The surface covered by our binder was a mostly helical patch near the N-terminus of the target, where hydrophobic side chains lay beside a run of acidic ones. The target was an addiction module antidote protein from Elstera, possibly just one domain of it, and the binder was a nanobody.

Here was the target sequence: MTAPYDPADYLTTPGRIQALLEVSFEEEDAETNGYLVVGALNAIVRKRGVAEVAAAAGLNPTGLYKMLSPGRQPSIATVLRVMRALGYRLAPIRLGEAEDGAEHSQSDNDG

And here was the starting nanobody: EVKLVESGGGLVQPGGSLRLSCAASGSTLGLFAIGWYRQTPGKQRDLVADILKNGRIYYGDSVKGRFTISRDNTKNTVYLQMNSLKPEDTAVYYCYGLTFDLRSYWGQGTQVTVSS

Predicted complex (target, then binder):
């Protein structure tokens, strides 16, 4: 049967987008080599609008698109700018305390 | 490339139970979410349940408390235990996968029919 909905559109709620980012950072390791985070940022930036995010991040839109392409590893400066433009900042979490500050904010029935 | 294969559908009486399985193969390292959508004729596909790579689980409101999703990481298989089935649960159930870059993959679907 035709699929009138794309599951990615189901993930347009703020809680689902935040989960994508949180899980990408949480699950990143030596095997994934940054690709989970880059993939998540690429998808979110494209959904929000590359030009809009680039302007907020102080970046050229074509450059931003290339930096987040599959197989690329953007500089930490680029990641920080993009995360800030999306409304997030990064903070370290001490290993052995991973459940502490990363526990959900809320939204019990996101569905 | 991710391939998803469902099994376990069938005919069951109201109040009965079924267990669906979805085996994932291919490039599963990049899967962010895997789970189930269902579709009745003429309607949109609705989320039934999914489980995120870190183990976080979401359920659709109409199945919460009756259905349980679980995952066996050693077999790349996701299960949906469906209890207290109602005629309204009749649908084609699709296994669904979503990668971190929001590419979606679908199984072929398995029919679940709840009828006396």
């Amino acid at each position: 049967m035709t699929a009138p909905y794309d599951p990615a559109d189901y993930l347009t709620t703020p809680g689902r987008i935040q989960a994508l980012l949180e899980v990408s950072f949480e699950e990143e390791d030596a095997e994934t080599n940054g690709y989970l985070v880059v993939g998540a940022l690429n998808a979110i930036v494209r959904k929000r609008g590359v030009a809009e995010v680039a302007a907020a991040a102080g970046l050229n839109p074509t450059g931003l698109y290339k930096m987040l392409s599959p197989g690329r590893q953007p500089s930490i400066a680029t990641v920080l700018r993009v995360m800030r433009a999306l409304g997030y900042r990064l903070a370290p979490i001490r290993l052995g305390e991973a459940e502490d500050g990363a526990e959900h904010s809320q939204s019990d029935n996101d569905g | 490339e991710v391939k998803l294969v469902e099994s376990g559908g069938g005919l069951v009486q109201p109040g009965g139970s079924l267990r669906l399985s979805c085996a994932a193969s291919g490039s599963t390292l990049g899967l962010f979410a895997i789970g189930w959508y269902r579709q009745t004729p003429g309607k949109q596909r609705d989320l039934v349940a999914d489980i995120l790579k870190n183990g976080r689980i979401y359920y659709g409101d109409s199945v919460k408390g009756r259905f349980t999703i679980s995952r066996d990481n050693t077999k790349n298989t996701v299960y949906l235990q469906m209890n207290s089935l109602k005629p309204e649960d009749t649908a084609v159930y699709y296994c669904y996968g979503l990668t971190f870059d929001l590419r979606s993959y679908w199984g072929q679907g398995t029919q679940v029919t709840v009828s006396s």

I numbered each chain sequentially, without an antibody numbering scheme. All the structures and effects came from computational predictions assessed at the interface, and nothing was measured. Every mutation was in the binder, and each mutant was compared with the working design, the best one up to that point.

We began with Leu29Lys, in CDR1, and the prediction was no gain, no loss. Leucine had rested against the target's Thr32. Lysine kept that contact and added a salt bridge to the target's Asp29, but the pose shifted and the binder's Asn54 lost its packing against the target's Glu26. Those changes may have cancelled out, and the starting design stayed.

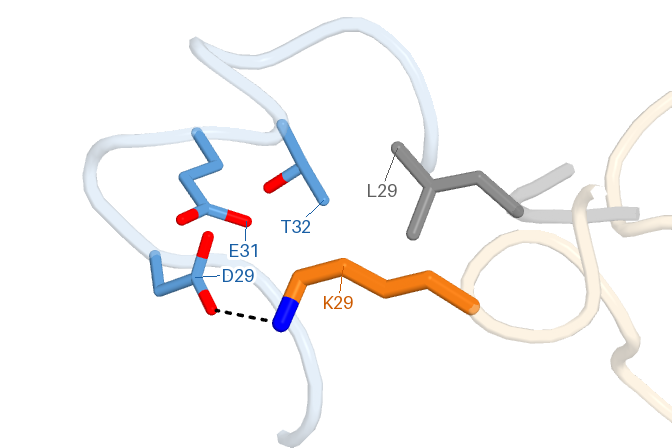
Leu29Lys is shown near the target's Asp29, Glu31 and Thr32, with the old side chain gray, the new one orange and target residues blue. The close-ups each come from a single predicted structure, whose polar contacts are dashed; the text goes by what most predictions agree on, which may be fewer bonds.

For Ala33Leu, also in CDR1, the predicted change in binding was an increase. Alanine had made no consistent contact, whereas leucine reached the target's Tyr10, plausibly filling a hydrophobic gap beside the ring. As the pose adjusted, the binder's Lys75 gained a salt bridge to the target's Glu27, and its Arg45 left the target's Ala3. This mutant became the working design.

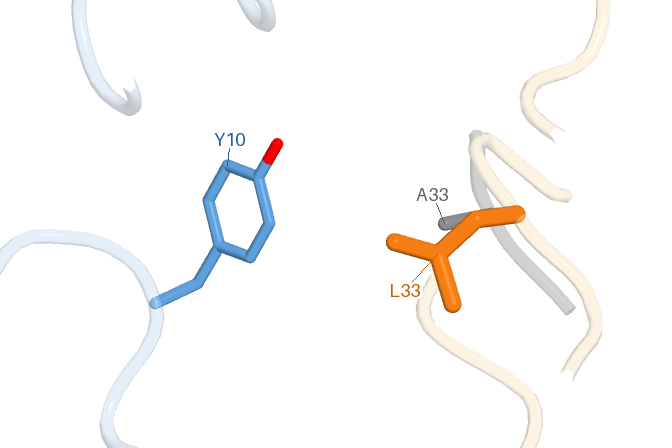
Ala33Leu is shown with the target's Tyr10.

The modelled affinity of Leu102Ile, in CDR3, came out ahead of the working design. Both side chains nestled against the target's Leu11, Leu20 and Ala43, so the contacts did not explain the gain. Perhaps isoleucine's earlier branch point fitted that hydrophobic patch better. We carried it forward.

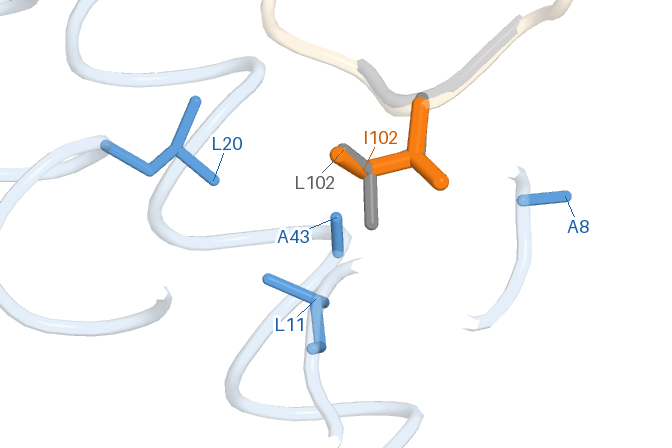
Leu102Ile is shown among the target's Ala8, Leu11, Leu20 and Ala43.

With Lys53Gly in CDR2 and Phe100Pro in CDR3, the binder was predicted to hold the target far more loosely. Lysine had lain against the target's Glu27, which glycine only grazed. Phenylalanine had covered the target's Leu20, Val23, Ser24 and Leu36, while proline held none of them, and the pose moved. Losing the ring looked costly, though this mutant could not apportion the blame.

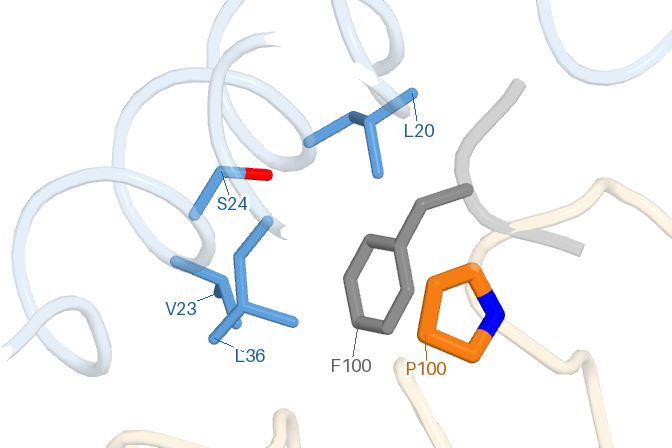
Phe100Pro is shown with the target's Leu20, Val23, Ser24 and Leu36.

The CDR1 pair Gly30Leu and Phe32Tyr brought neither gain nor loss in predicted binding. Like the glycine, the new leucine only skimmed the target, near Tyr35 and Leu36. Tyrosine kept the ring's contacts with the target's Tyr10, Leu20 and Val23, gave up Ala19, and hydrogen-bonded to the backbone of Leu20. That looked like an even trade, and we kept neither mutation.

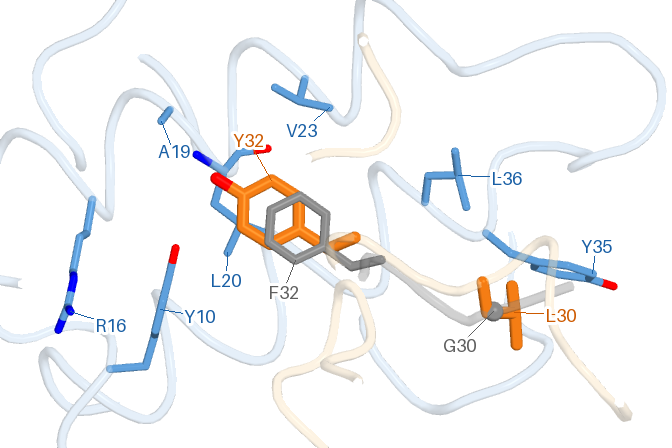
Gly30Leu and Phe32Tyr are shown with target residues including Tyr10, Ala19, Leu20, Val23, Tyr35 and Leu36.

For Leu33Val, the computed change in binding was a decrease. Valine is a carbon shorter than leucine, and it hardly reached the target's Tyr10. Together with the alanine result, that suggested this position needed enough length to meet the ring.

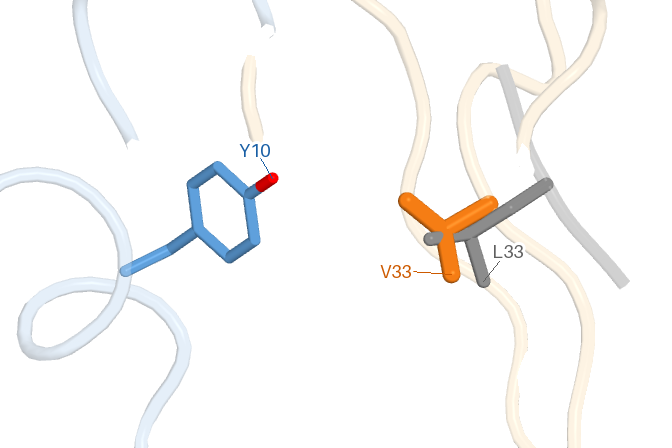
Leu33Val is shown beside the target's Tyr10.

The predicted affinity of Gly30Leu alone came out about even with the working design. Again the leucine just brushed the target's Tyr35 and Leu36, presumably burying too little surface to matter. This also suggested that Phe32Tyr had been roughly neutral in the earlier pair. Glycine stayed.

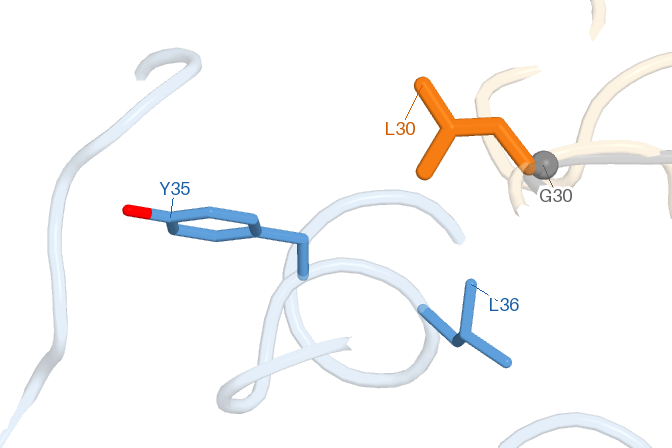
Gly30Leu is shown near the target's Tyr35 and Leu36.

Once Lys53Gly was made by itself, the binder was expected to bind more loosely. Its contact with the target's Glu27 faded, and new contacts from the binder's Leu52 and Phe100 did not compensate. A long, positive side chain probably suited this acidic edge, even without a salt bridge. The loss was smaller than with Phe100Pro alongside, implying that the proline had done damage of its own.

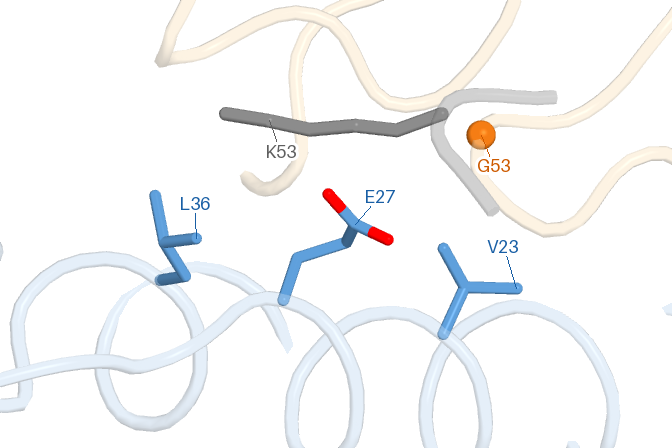
Lys53Gly is shown with the target's Val23, Glu27 and Leu36.

The mutant combining Leu29Asp and Ile102Leu was one to drop, with weaker predicted binding. Aspartate lost the leucine's faint contact with the target's Glu31 and brought negative charge to an acidic loop. Leucine at 102 undid an earlier gain and, in a shifted pose, no longer met the target's Leu20. Either could have contributed.

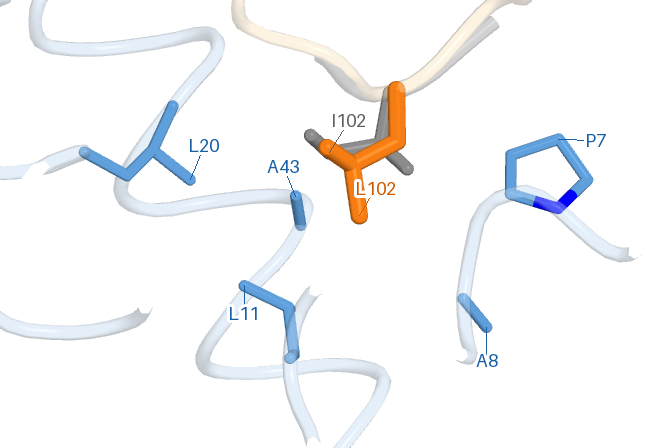
Ile102Leu is shown with the target's Pro7, Ala8, Leu11, Leu20 and Ala43.

For Lys53Thr with Ile102Asn, the predicted change was a large decrease in binding. Threonine still touched the target's Glu27, though without a positive charge. Asparagine kept the target's Ala43 but lost Leu11 and Leu20. I suspected that a polar amide was ill suited to that greasy patch, although neither mutation was tested alone.

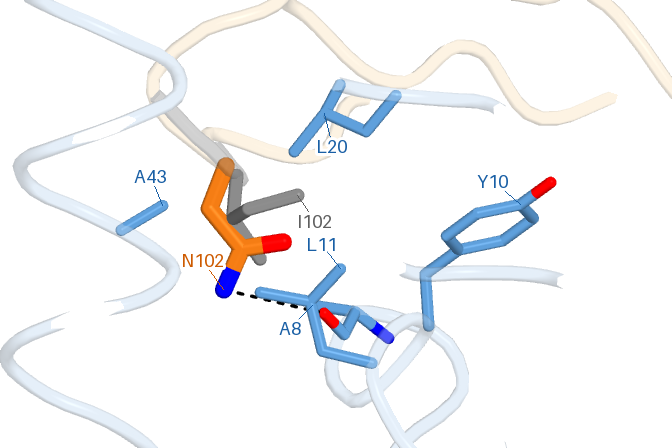
Ile102Asn is shown with target residues including Leu11, Leu20 and Ala43.

The modelled affinity of Tyr58Asn, in CDR2, came out about level. Neither side chain made a lasting contact with the target in this pose, so there was apparently little to gain or lose. We retained the tyrosine.

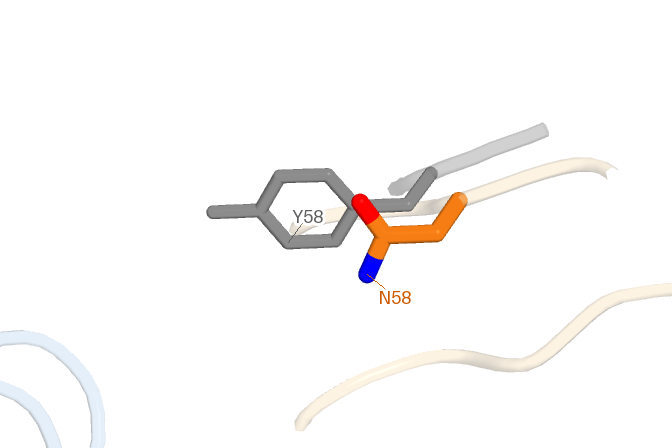
Tyr58Asn is shown with no target residue close enough to draw.

With Leu29Lys and the CDR3 mutation Ser104Asp together, the binder was predicted to grip more tightly. Where leucine had made only glancing contacts, lysine formed salt bridges with the target's Asp29 and Glu31. Aspartate settled against the target's Pro7, which serine had merely brushed. Charge pairing was an attractive explanation, but Leu29Lys had been neutral in the starting design and Ser104Asp was never tried alone, so neither earned sole credit. Both entered the working design.

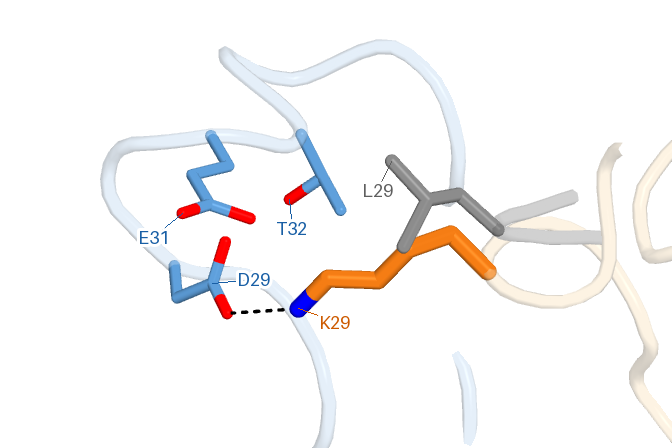
Leu29Lys is shown with the target's Asp29, Glu31 and Thr32.

The mutant carrying Arg56Lys in CDR2 and Phe100Val was predicted to bind worse, and we dropped it. Lysine kept arginine's charge but lost its salt bridge to the target's Glu22. Valine held the target's Leu20, Ser24 and Leu36, but not Val23 or Glu27, which the larger ring had reached. The pose also shifted, parting the binder's Lys29 from the target's Glu31, so several losses may have added up.

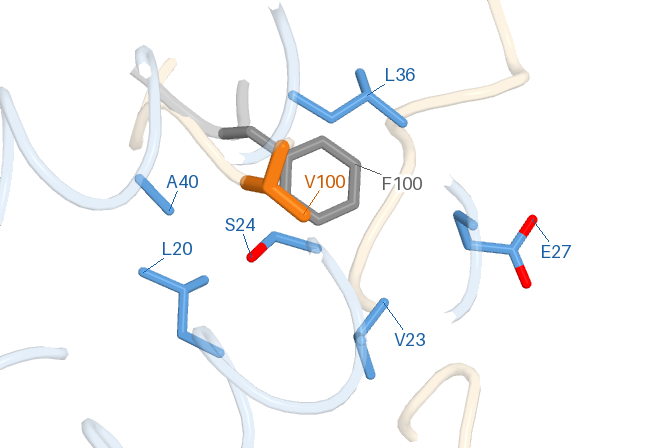
Phe100Val is shown with target residues including Leu20, Val23, Ser24, Glu27 and Leu36.

For Asn54Leu, in CDR2, computed binding went down. Asparagine had touched the target's Val23 and hydrogen-bonded to Glu26. Leucine lay against both of those and Glu27, but its side chain could not make the hydrogen bond. Nonpolar bulk beside carboxylates was apparently a poor substitute.

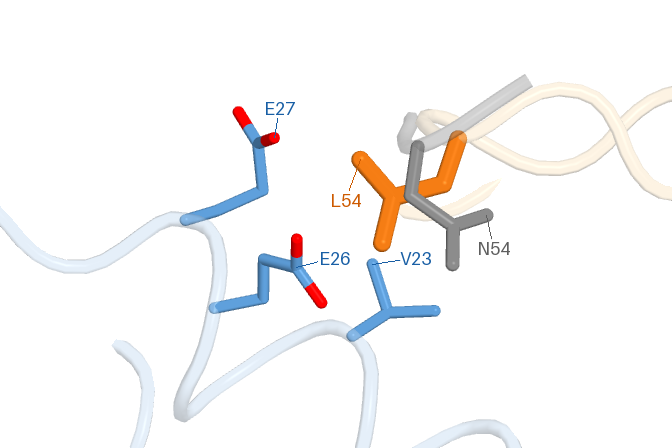
Asn54Leu is shown with the target's Val23, Glu26 and Glu27.

The predicted affinity of Leu33Trp came out far behind the working design. Tryptophan reached beyond the target's Tyr10 to Leu11 and Arg16, but the pose shifted. The binder's Phe32 came off the target's Tyr10, and its Asp101 came off the target's Gly39. Despite new contacts elsewhere, the indole seemed too large for a space that leucine had suited.

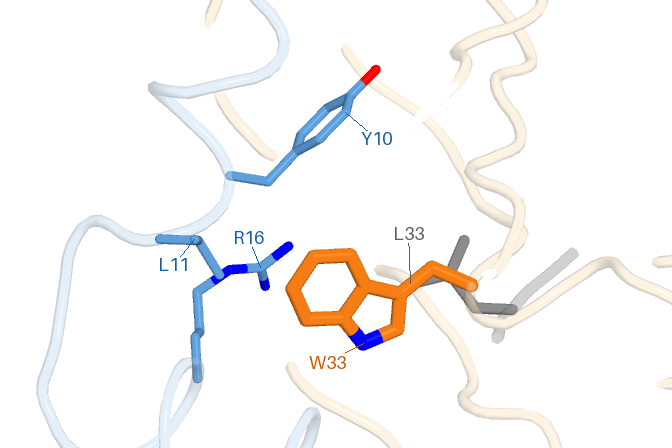
Leu33Trp is shown with the target's Tyr10, Leu11 and Arg16.

Once Lys53Ser and Phe100His were introduced, the modelled binding loosened. Serine scarcely reached the target's Glu27. Histidine kept most of phenylalanine's contacts and hydrogen-bonded to the target's Ser24, but lost Leu20. The shorter side chain at 53 and the more polar ring at 100 were both plausible causes, and we kept neither.

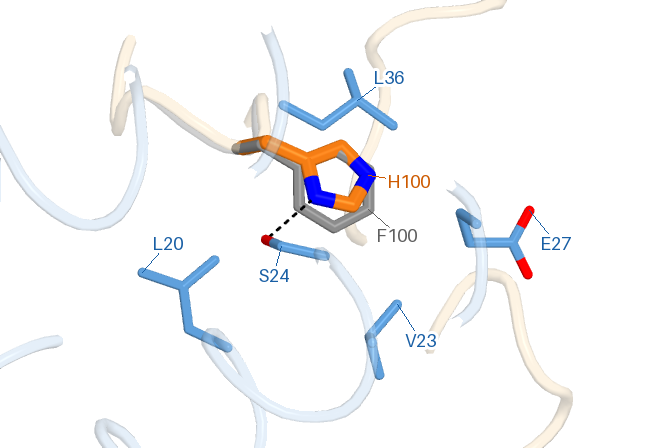
Phe100His is shown with the target's Leu20, Val23, Ser24, Glu27 and Leu36.

The best design overall therefore carried Leu29Lys, Ala33Leu, Leu102Ile and Ser104Asp. It was predicted to bind far better than the starting nanobody, with a confidently modelled interface.

Here was its sequence: EVKLVESGGGLVQPGGSLRLSCAASGSTKGLFLIGWYRQTPGKQRDLVADILKNGRIYYGDSVKGRFTISRDNTKNTVYLQMNSLKPEDTAVYYCYGLTFDIRDYWGQGTQVTVSS

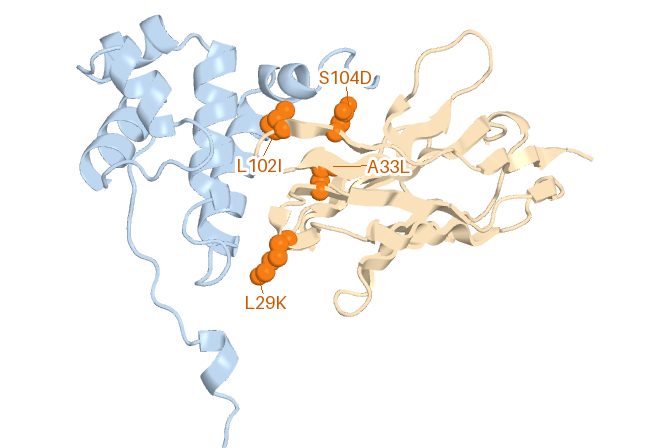
The whole final complex is shown with the target pale blue, the binder pale orange and the side chains that differ from the start as orange spheres.

So what did this target want? The predictions favored a hydrophobic center of well-matched side chains. The binder's Phe100 lay across the target's Leu20, Val23 and Leu36, and its Ile102 against the target's Leu11, Leu20 and Ala43. Beside the target's Tyr10, the binder did well with an aromatic ring at 32 and leucine at 33, where alanine and valine seemed too short and tryptophan too bulky.

Around that center, the predictions favored positive or hydrogen-bonding partners for the target's acids: the binder's Lys53 for Glu27, Asn54 for Glu26 and Arg56 for Glu22. They also favored the binder's Lys29, facing the target's Asp29 and Glu31, in combination with its Asp104 by the target's Pro7. The changes tried at binder positions 30 and 58 made little difference. The predictions argued against removing the side chain at 53 or making 54 hydrophobic. Less certainly, since these mutations came in pairs, they argued against an acid at 29, lysine at 56, a polar residue at 102, or a smaller or more polar replacement for the phenylalanine at 100.